Scientist: The target is a NIPSNAP family protein from Actinomycetes: MITCVVEYVIDPAKIEAFERFGRRWMELVDRHGGTHHGYFLPSEGASDKALALFSFPSLAAYEEYRTLFGKDPEFIEADRIRDESGCVLRYERTFMRPLLPDAP

The starting design is an 82-residue minibinder: GYEKEVPISAEELEEYLKLGLKWLKSEVGDRWKNVEEVEVYAYLDFNGDKRFEVIFISKKFEMTFVFSEDQHLLVEEYEREN

Predicted starting complex, target first:
């Protein structure tokens, strides 16, 4: 299992657009073979930092999932939220080995 | 340790440019056509592993991809310019 970690710098004035972006992507990941662990938004401290974490069975599975980007209408529309609003100023995606709590 | 830039062959440059364009188009759609500058280089990371970095620059954004020698996407970095 591999976890994609996305570190965002966002425009705080556009938090509502960023929330719509995150909700759309959580749905897409869950429907397309991944497990989304959530978006983590500013609350206390810095107003411009956010984090998203989602997992796939392997890096190869993630790469296969990425083939839908730019082709599938739902993925294109999800990207439009980010691109048209300008809510994301910067991001970095990396891949990590998860160490998660036990499920009940 | 330091990351250390190393020579890149013409074949490697072409291969990783094509790979970077593939991921760029998936991420930014038709806005890939706004790219004005592309940089491609190779380096050894602090573990001695060879990496390829592809940087796409436009007036609206800068997009960076880092790939392994077996062509896996390791890092994707985006910066909005305006």
């Amino acid at each position: 299992m591999i976890t994609c970690v996305v570190e965002y710098v966002i425009d705080p004035a556009k938090i509502e657009a960023f929330e719509r972006f995150g909700r759309r992507w959580m749905e897409l990941v869950d429907r397309h073979g991944g497990t989304h662990h959530g978006y983590f938004l500013p609350s206390e401290g810095a107003s411009d930092k956010a984090l998203a974490l989602f997992s796939f069975p392997s890096l190869a599975a993630y790469e296969e999932y990425r083939t839908l980007f730019g082709k599938d209408p739902e993925f294109i529309e999800a990207d439009r939220i980010r691109d048209e609003s300008g809510c994301v100023l910067r991001y970095e995606r990396t891949f990590m080995r998860p160490l998660l709590p036990d499920a009940p | 340790g330091y990351e250390k830039e190393v020579p890149i062959s013409a074949e490697e440059l072409e291969e990783y440019l094509k790979l970077g364009l593939k991921w760029l188009k998936s991420e930014v759609g038709d806005r890939w056509k706004n790219v004005e500058e592309v940089e491609v280089y190779a380096y050894l990371d602090f573990n001695g592993d060879k990496r390829f970095e592809v940087i796409f620059i436009s007036k609206k954004f800068e997009m960076t991809f880092v790939f392994s020698e077996d062509q896996h996407l390791l890092v994707e970095e985006y910066e909005r310019e305006n």

What does the site look like?

Colleague: The structures and binding effects here are all predictions, not experimental findings. The binder's fourth strand pairs with a target strand, through backbone hydrogen bonds to target Leu89, Tyr91 and Arg93. Its first helix faces a basic patch made of target Arg66, Arg82 and Arg93.

Scientist: The first variant has arginine in place of binder Val75, which touches target Glu92 and Thr94, and glycine in place of Tyr78, which lies against target Val88 and Tyr91. Is it worth synthesizing for tighter binding?

Colleague: Likely yes, by prediction, so it becomes the template, the design that further replacements build on. Arg75 forms a salt bridge with target Glu92, and Gly78 keeps the backbone bond to target Tyr91. The charge pair may help, though either replacement could be responsible.

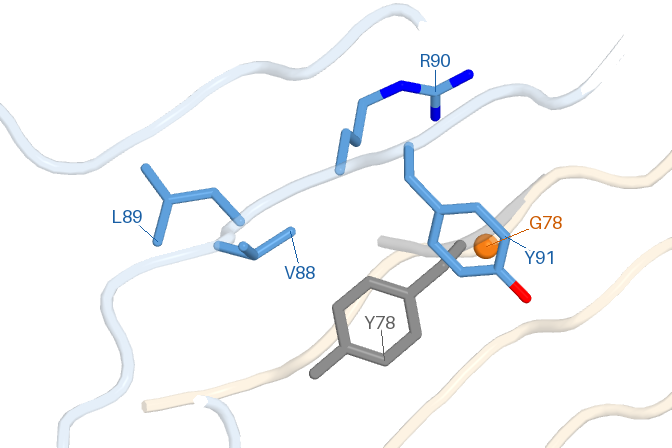
Glycine in place of Tyr78 near target Val88 to Tyr91, with the old side chain gray, the new residue orange and the target blue. The close-ups each come from a single predicted structure, whose polar contacts are dashed; the text goes by what most predictions agree on, which may be fewer bonds.

Scientist: Next, threonine replaces Ser26, which hydrogen-bonds to target Arg66, isoleucine replaces the salt-bridging Arg75, and tyrosine returns in place of Gly78. Is binding better or worse?

Colleague: Worse, as modelled. Thr26 keeps the hydrogen bond and Tyr78 rests on target Tyr91, but Ile75 cannot pair with target Glu92, a plausible cost.

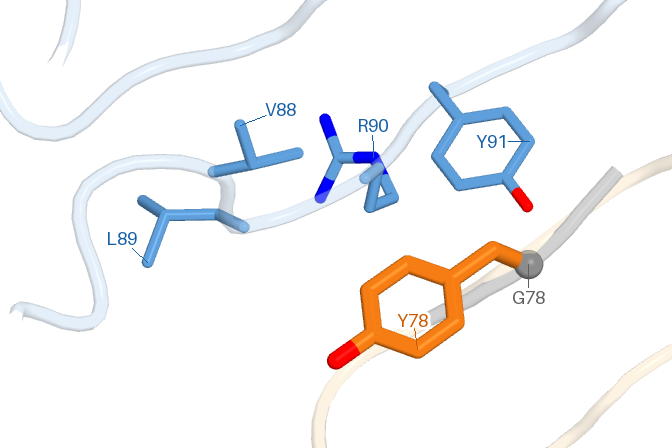
Tyrosine in place of Gly78, beside target Val88 to Tyr91.

Scientist: Binder Glu76 bridges to target Arg66 and Arg93 and hydrogen-bonds to Tyr91. Glu79 pairs with target Arg90, and Asn82 grazes target Gly86 and Leu89. With glycine, serine and aspartate in their respective places, is binding preserved, improved or reduced?

Colleague: Greatly reduced, in the prediction. Gly76 keeps only its backbone bond to target Arg93, Ser79 merely touches target Arg90, and Asp82 has no stable partner. Removing acids that face arginines probably explains much of it.

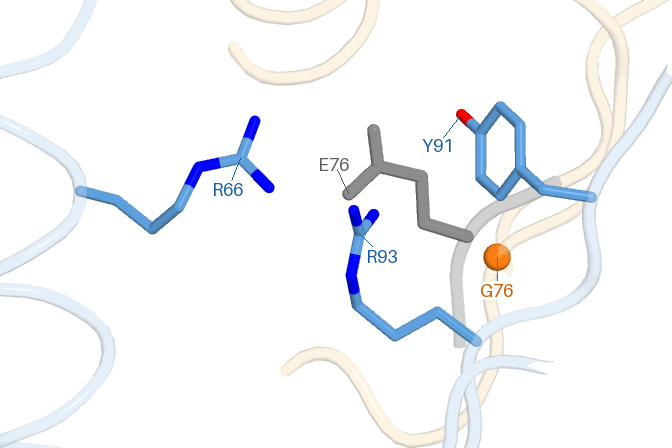
Glycine in place of Glu76, with target Arg66, Tyr91 and Arg93.

Scientist: What is the verdict on glutamate in place of Arg75, the partner of target Glu92, with alanine in place of Gly78, backbone-bonded to target Tyr91?

Colleague: Looser binding is predicted. Ala78 adds contact with target Tyr91, but Glu75 sets one acid beside another, probably turning attraction into repulsion.

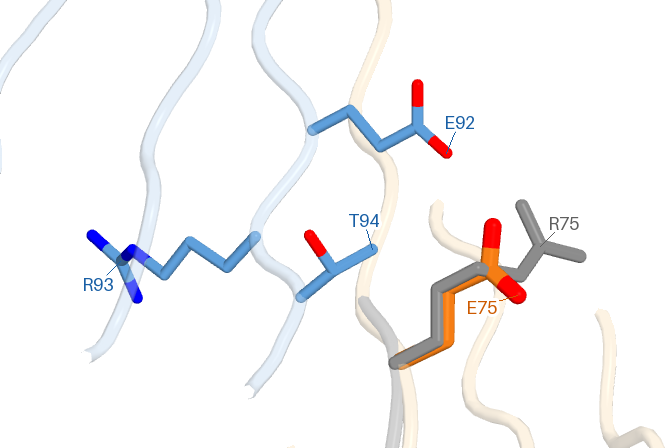
Glutamate in place of Arg75, with target Glu92, Arg93 and Thr94.

Scientist: Take lysine in place of Glu39, which has no lasting target contact, and valine in place of Glu77, which lies against target Glu92. Does this variant bind more tightly?

Colleague: Yes, it is predicted to, and it becomes the template. Lys39 also makes no lasting contact, while Val77 touches target Glu92 without bringing a negative charge. Relief of repulsion seems likely, though the two replacements aren't separated.

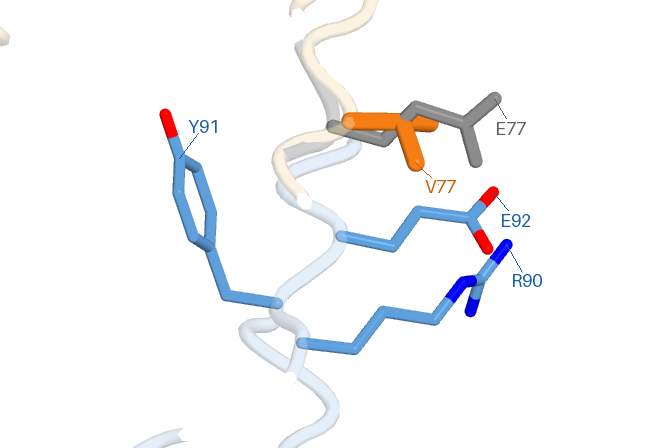
Valine in place of Glu77, with target Arg90, Tyr91 and Glu92.

Scientist: Does affinity improve with arginine in place of Glu27, which pairs with all three arginines of the basic patch, and leucine in place of His72, which contacts target Leu59, Ala60 and Glu63?

Colleague: No, predicted affinity drops sharply, and no reliable bound arrangement emerges. An arginine among arginines would probably be repelled, and leucine cannot make histidine's side-chain hydrogen bond to target Glu63.

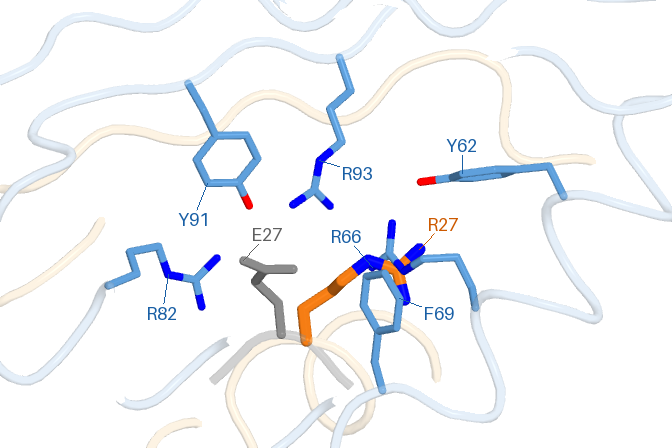
Arginine in place of Glu27, laid onto the earlier design's pose near target Arg66, Arg82 and Arg93.

Scientist: Suppose leucine replaces Trp23, which rests on target Glu63 and Arg66, and glutamine replaces Glu79, the partner of target Arg90. Is that worth making for tighter binding?

Colleague: Probably not; computed binding looks unchanged, so the template stays. Leu23 still meets target Arg66, while Gln79 only brushes target Leu89 and Arg90. That salt bridge appears dispensable here.

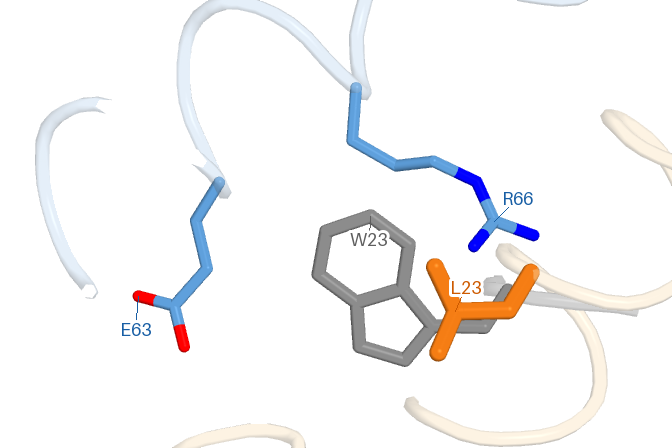
Leucine in place of Trp23, with target Glu63 and Arg66.

Scientist: Now leucines replace Ser26 and Arg75, the partners of target Arg66 and Glu92, and methionine replaces Glu76, which holds target Arg66, Tyr91 and Arg93. Better or worse?

Colleague: Far worse in the prediction, with no trustworthy placement of the binder. Nonpolar side chains cannot supply the former salt bridges and hydrogen bonds, which is the likely problem.

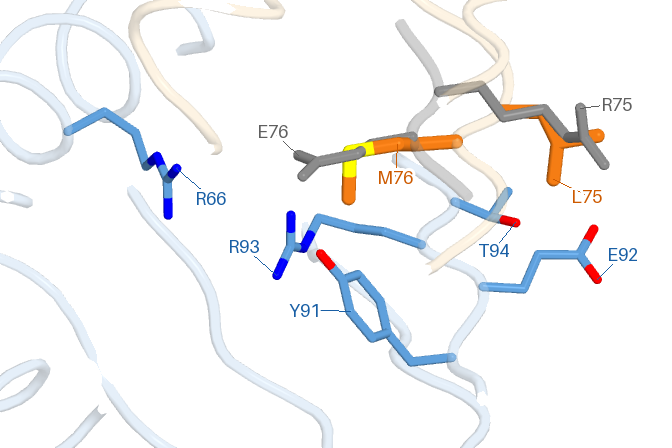
Methionine in place of Glu76 and leucine in place of Arg75, with target Arg66 and Tyr91 to Thr94.

Scientist: What happens to binding with glutamate in place of Val77, next to target Glu92, and tyrosine in place of Gly78, bonded to target Tyr91?

Colleague: It is predicted to be reduced. Glu77 again puts like charges together. Tyr78 lies on target Tyr91, but binder Glu76 loses its hydrogen bond to that residue. Either could contribute.

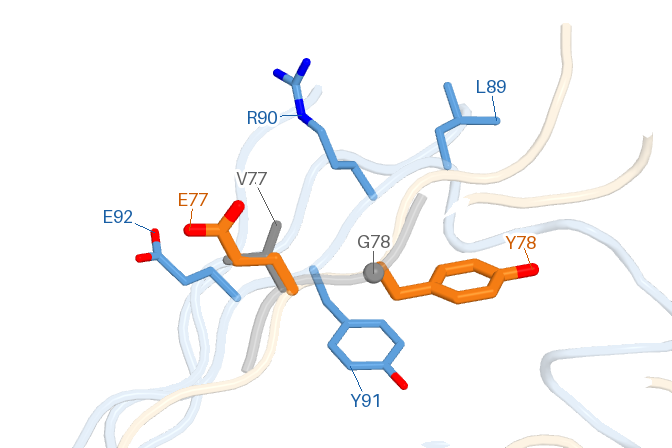
Tyrosine in place of Gly78 and glutamate in place of Val77, along target Leu89 to Glu92.

Scientist: Consider tyrosine in place of Leu73, whose backbone bonds to target Glu63, and lysine in place of Arg80, which pairs with target Asp83 and the backbone of Leu89. Tighter, looser or the same?

Colleague: Looser, as computed. Both backbone bonds survive and Tyr73 reaches target Tyr62 and Phe95, but Lys80 lacks the salt bridge and binder Glu76 packs less against target Arg93. Those losses may outweigh the aromatic contacts.

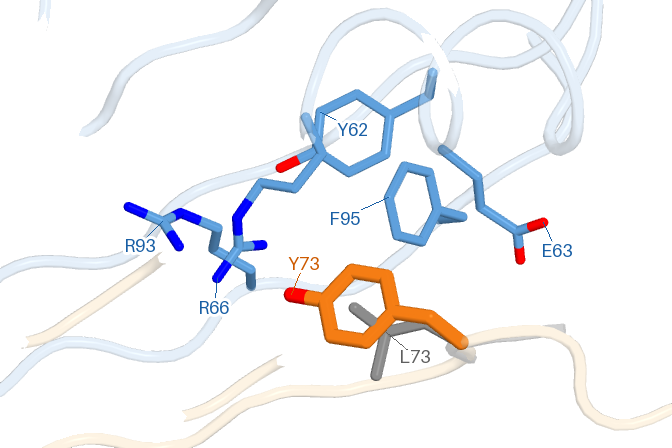
Tyrosine in place of Leu73, near target Tyr62, Glu63 and Phe95.

Scientist: Binder Glu27 and Glu76 engage the basic patch, and Glu79 engages target Arg90. With arginine, tryptophan and lysine in their respective places, is binding tighter?

Colleague: No, it is expected to be much weaker, and the binder's position is uncertain. Trading these acids for positive charges and a bulky ring probably suits an arginine-rich surface poorly.

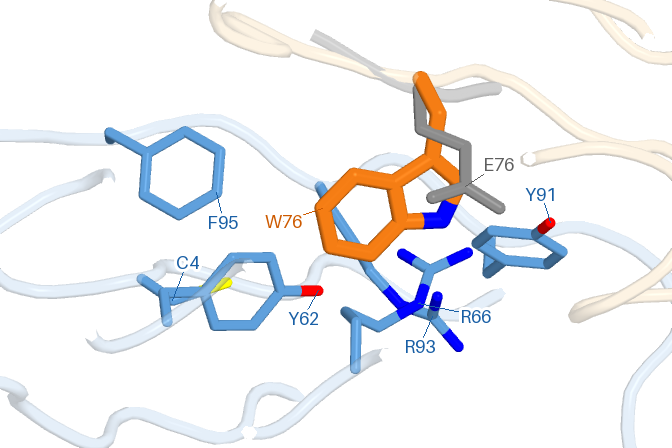
Tryptophan in place of Glu76, laid onto the earlier design's pose near target Arg66, Tyr91 and Arg93.

Scientist: Say phenylalanine replaces Trp23, on target Glu63 and Arg66, glutamine replaces Ser26, bonded to target Arg66, and leucine replaces Glu81, which has no regular partner. Does affinity improve?

Colleague: Yes, predicted affinity improves, making this the template. Phe23 keeps both contacts, Gln26 lies along target Arg66 as well as bonding to it, and Leu81 stays unengaged. Glutamine's longer reach may help, but its share is unknown. The gain comes despite binder Arg80 losing its bridge to target Asp83.

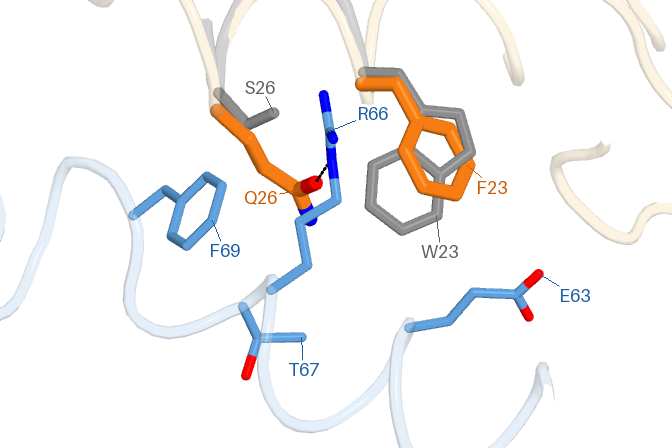
Glutamine in place of Ser26 and phenylalanine in place of Trp23, near target Glu63 and Arg66.

Scientist: Is tighter binding a reason to synthesize glutamine in place of Glu27, at the basic patch, with lysine in place of Arg75, opposite target Glu92?

Colleague: Probably not; modelled binding is about equal, and the template stands. Lys75 keeps the salt bridge, while Gln27 touches target Tyr91 and hydrogen-bonds to Arg93. Binder position 27 apparently tolerates a neutral polar group.

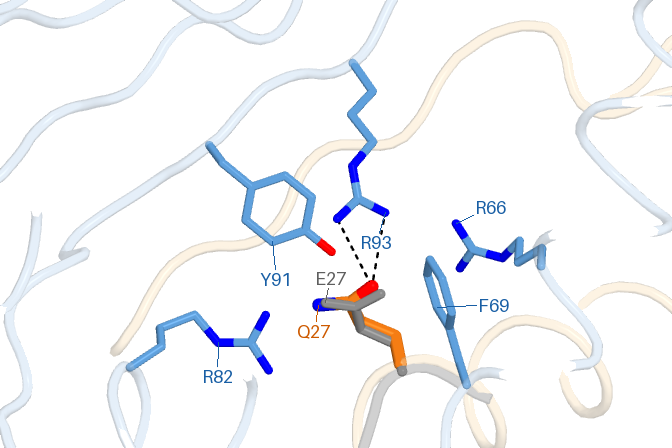
Glutamine in place of Glu27, near target Arg66, Arg82, Tyr91 and Arg93.

Scientist: Then tryptophan replaces Phe23, on target Glu63 and Arg66, methionine replaces Leu73, bonded to target Glu63, and valine replaces Leu74, which skims target Leu59 and Arg93 to Phe95. Better or worse?

Colleague: Neither, by prediction, so these aren't kept. Trp23 adds target Tyr62, Met73 trades the backbone bond for contact with target Phe95, and Val74 remains peripheral. Binder Gln26 loses its hydrogen bond, so gains and losses may cancel.

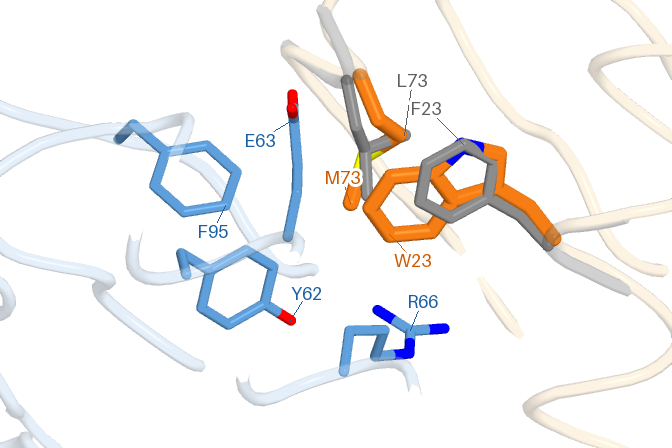
Methionine in place of Leu73 and tryptophan in place of Phe23, with target Tyr62, Glu63, Arg66 and Phe95.

Scientist: Is binding preserved with glutamate in place of that same Phe23, proline in place of the lightly touching Leu74, and tryptophan in place of Glu79, paired with target Arg90?

Colleague: The prediction is a large reduction. Glu23 bridges to target Arg66, Pro74 only grazes target Phe95, and Trp79 spreads over target Val88 to Tyr91. Its new backbone bond to target Tyr91 suggests shifted strand pairing. Proline, lacking a backbone hydrogen-bond donor, may also distort the strand.

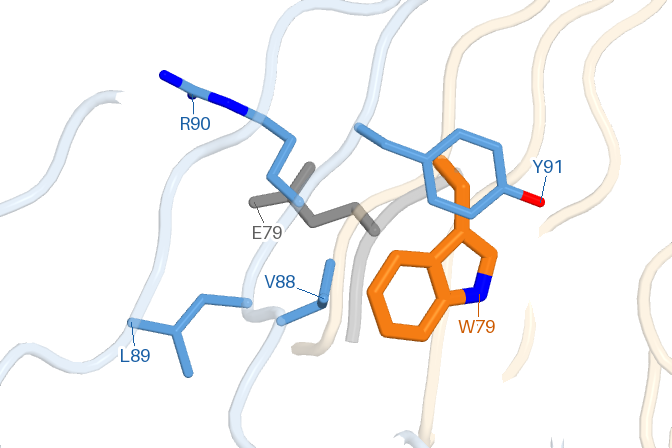
Tryptophan in place of Glu79, along target Val88 to Tyr91.

Scientist: Binder Phe23 and Gln26 both lean on target Arg66, and binder Met63 on target Tyr91. What is the verdict on leucine, serine and isoleucine in their respective places?

Colleague: Looser, as modelled. Leu23 keeps target Arg66 but loses Glu63, Ser26 touches target Phe69 instead of Arg66, and Ile63 scarcely reaches target Tyr91. Thinner packing is the likely cause.

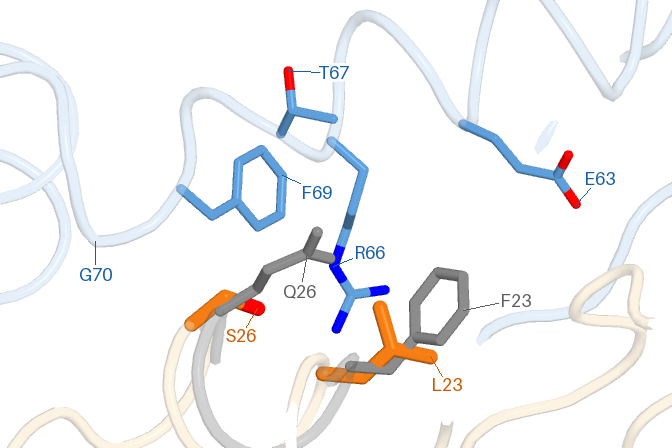
Serine in place of Gln26 and leucine in place of Phe23, near target Glu63, Arg66 and Phe69.

Scientist: Which design comes out best overall?

Colleague: The template carrying Phe23, Gln26, Lys39, Arg75, Val77, Gly78 and Leu81. It is predicted to bind far better than the start, with a confidently modelled interface: GYEKEVPISAEELEEYLKLGLKFLKQEVGDRWKNVEEVKVYAYLDFNGDKRFEVIFISKKFEMTFVFSEDQHLLREVGERLN

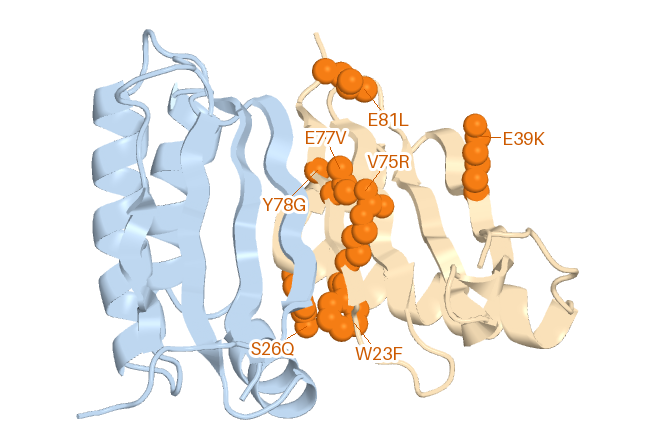
The final complex, with the target pale blue, the binder pale orange and side chains that differ from the start as orange spheres.

Scientist: So what does this target want from a binder?

Colleague: The predictions favor a strand paired to the target through binder positions 76, 78 and 80, with glutamate at 76 facing target Arg66 and Arg93. They favor arginine or lysine at 75 and an uncharged residue at 77, both beside target Glu92, and glycine at 78. On the binder's helix, they favor glutamate or glutamine at 27, with an aromatic ring at 23 and glutamine at 26 against target Arg66.

They disfavor positive charge aimed at the basic patch, acids beside target Glu92, removal of binder Glu76 and proline in the pairing strand. Since every variant combines replacements, each preference remains an inference.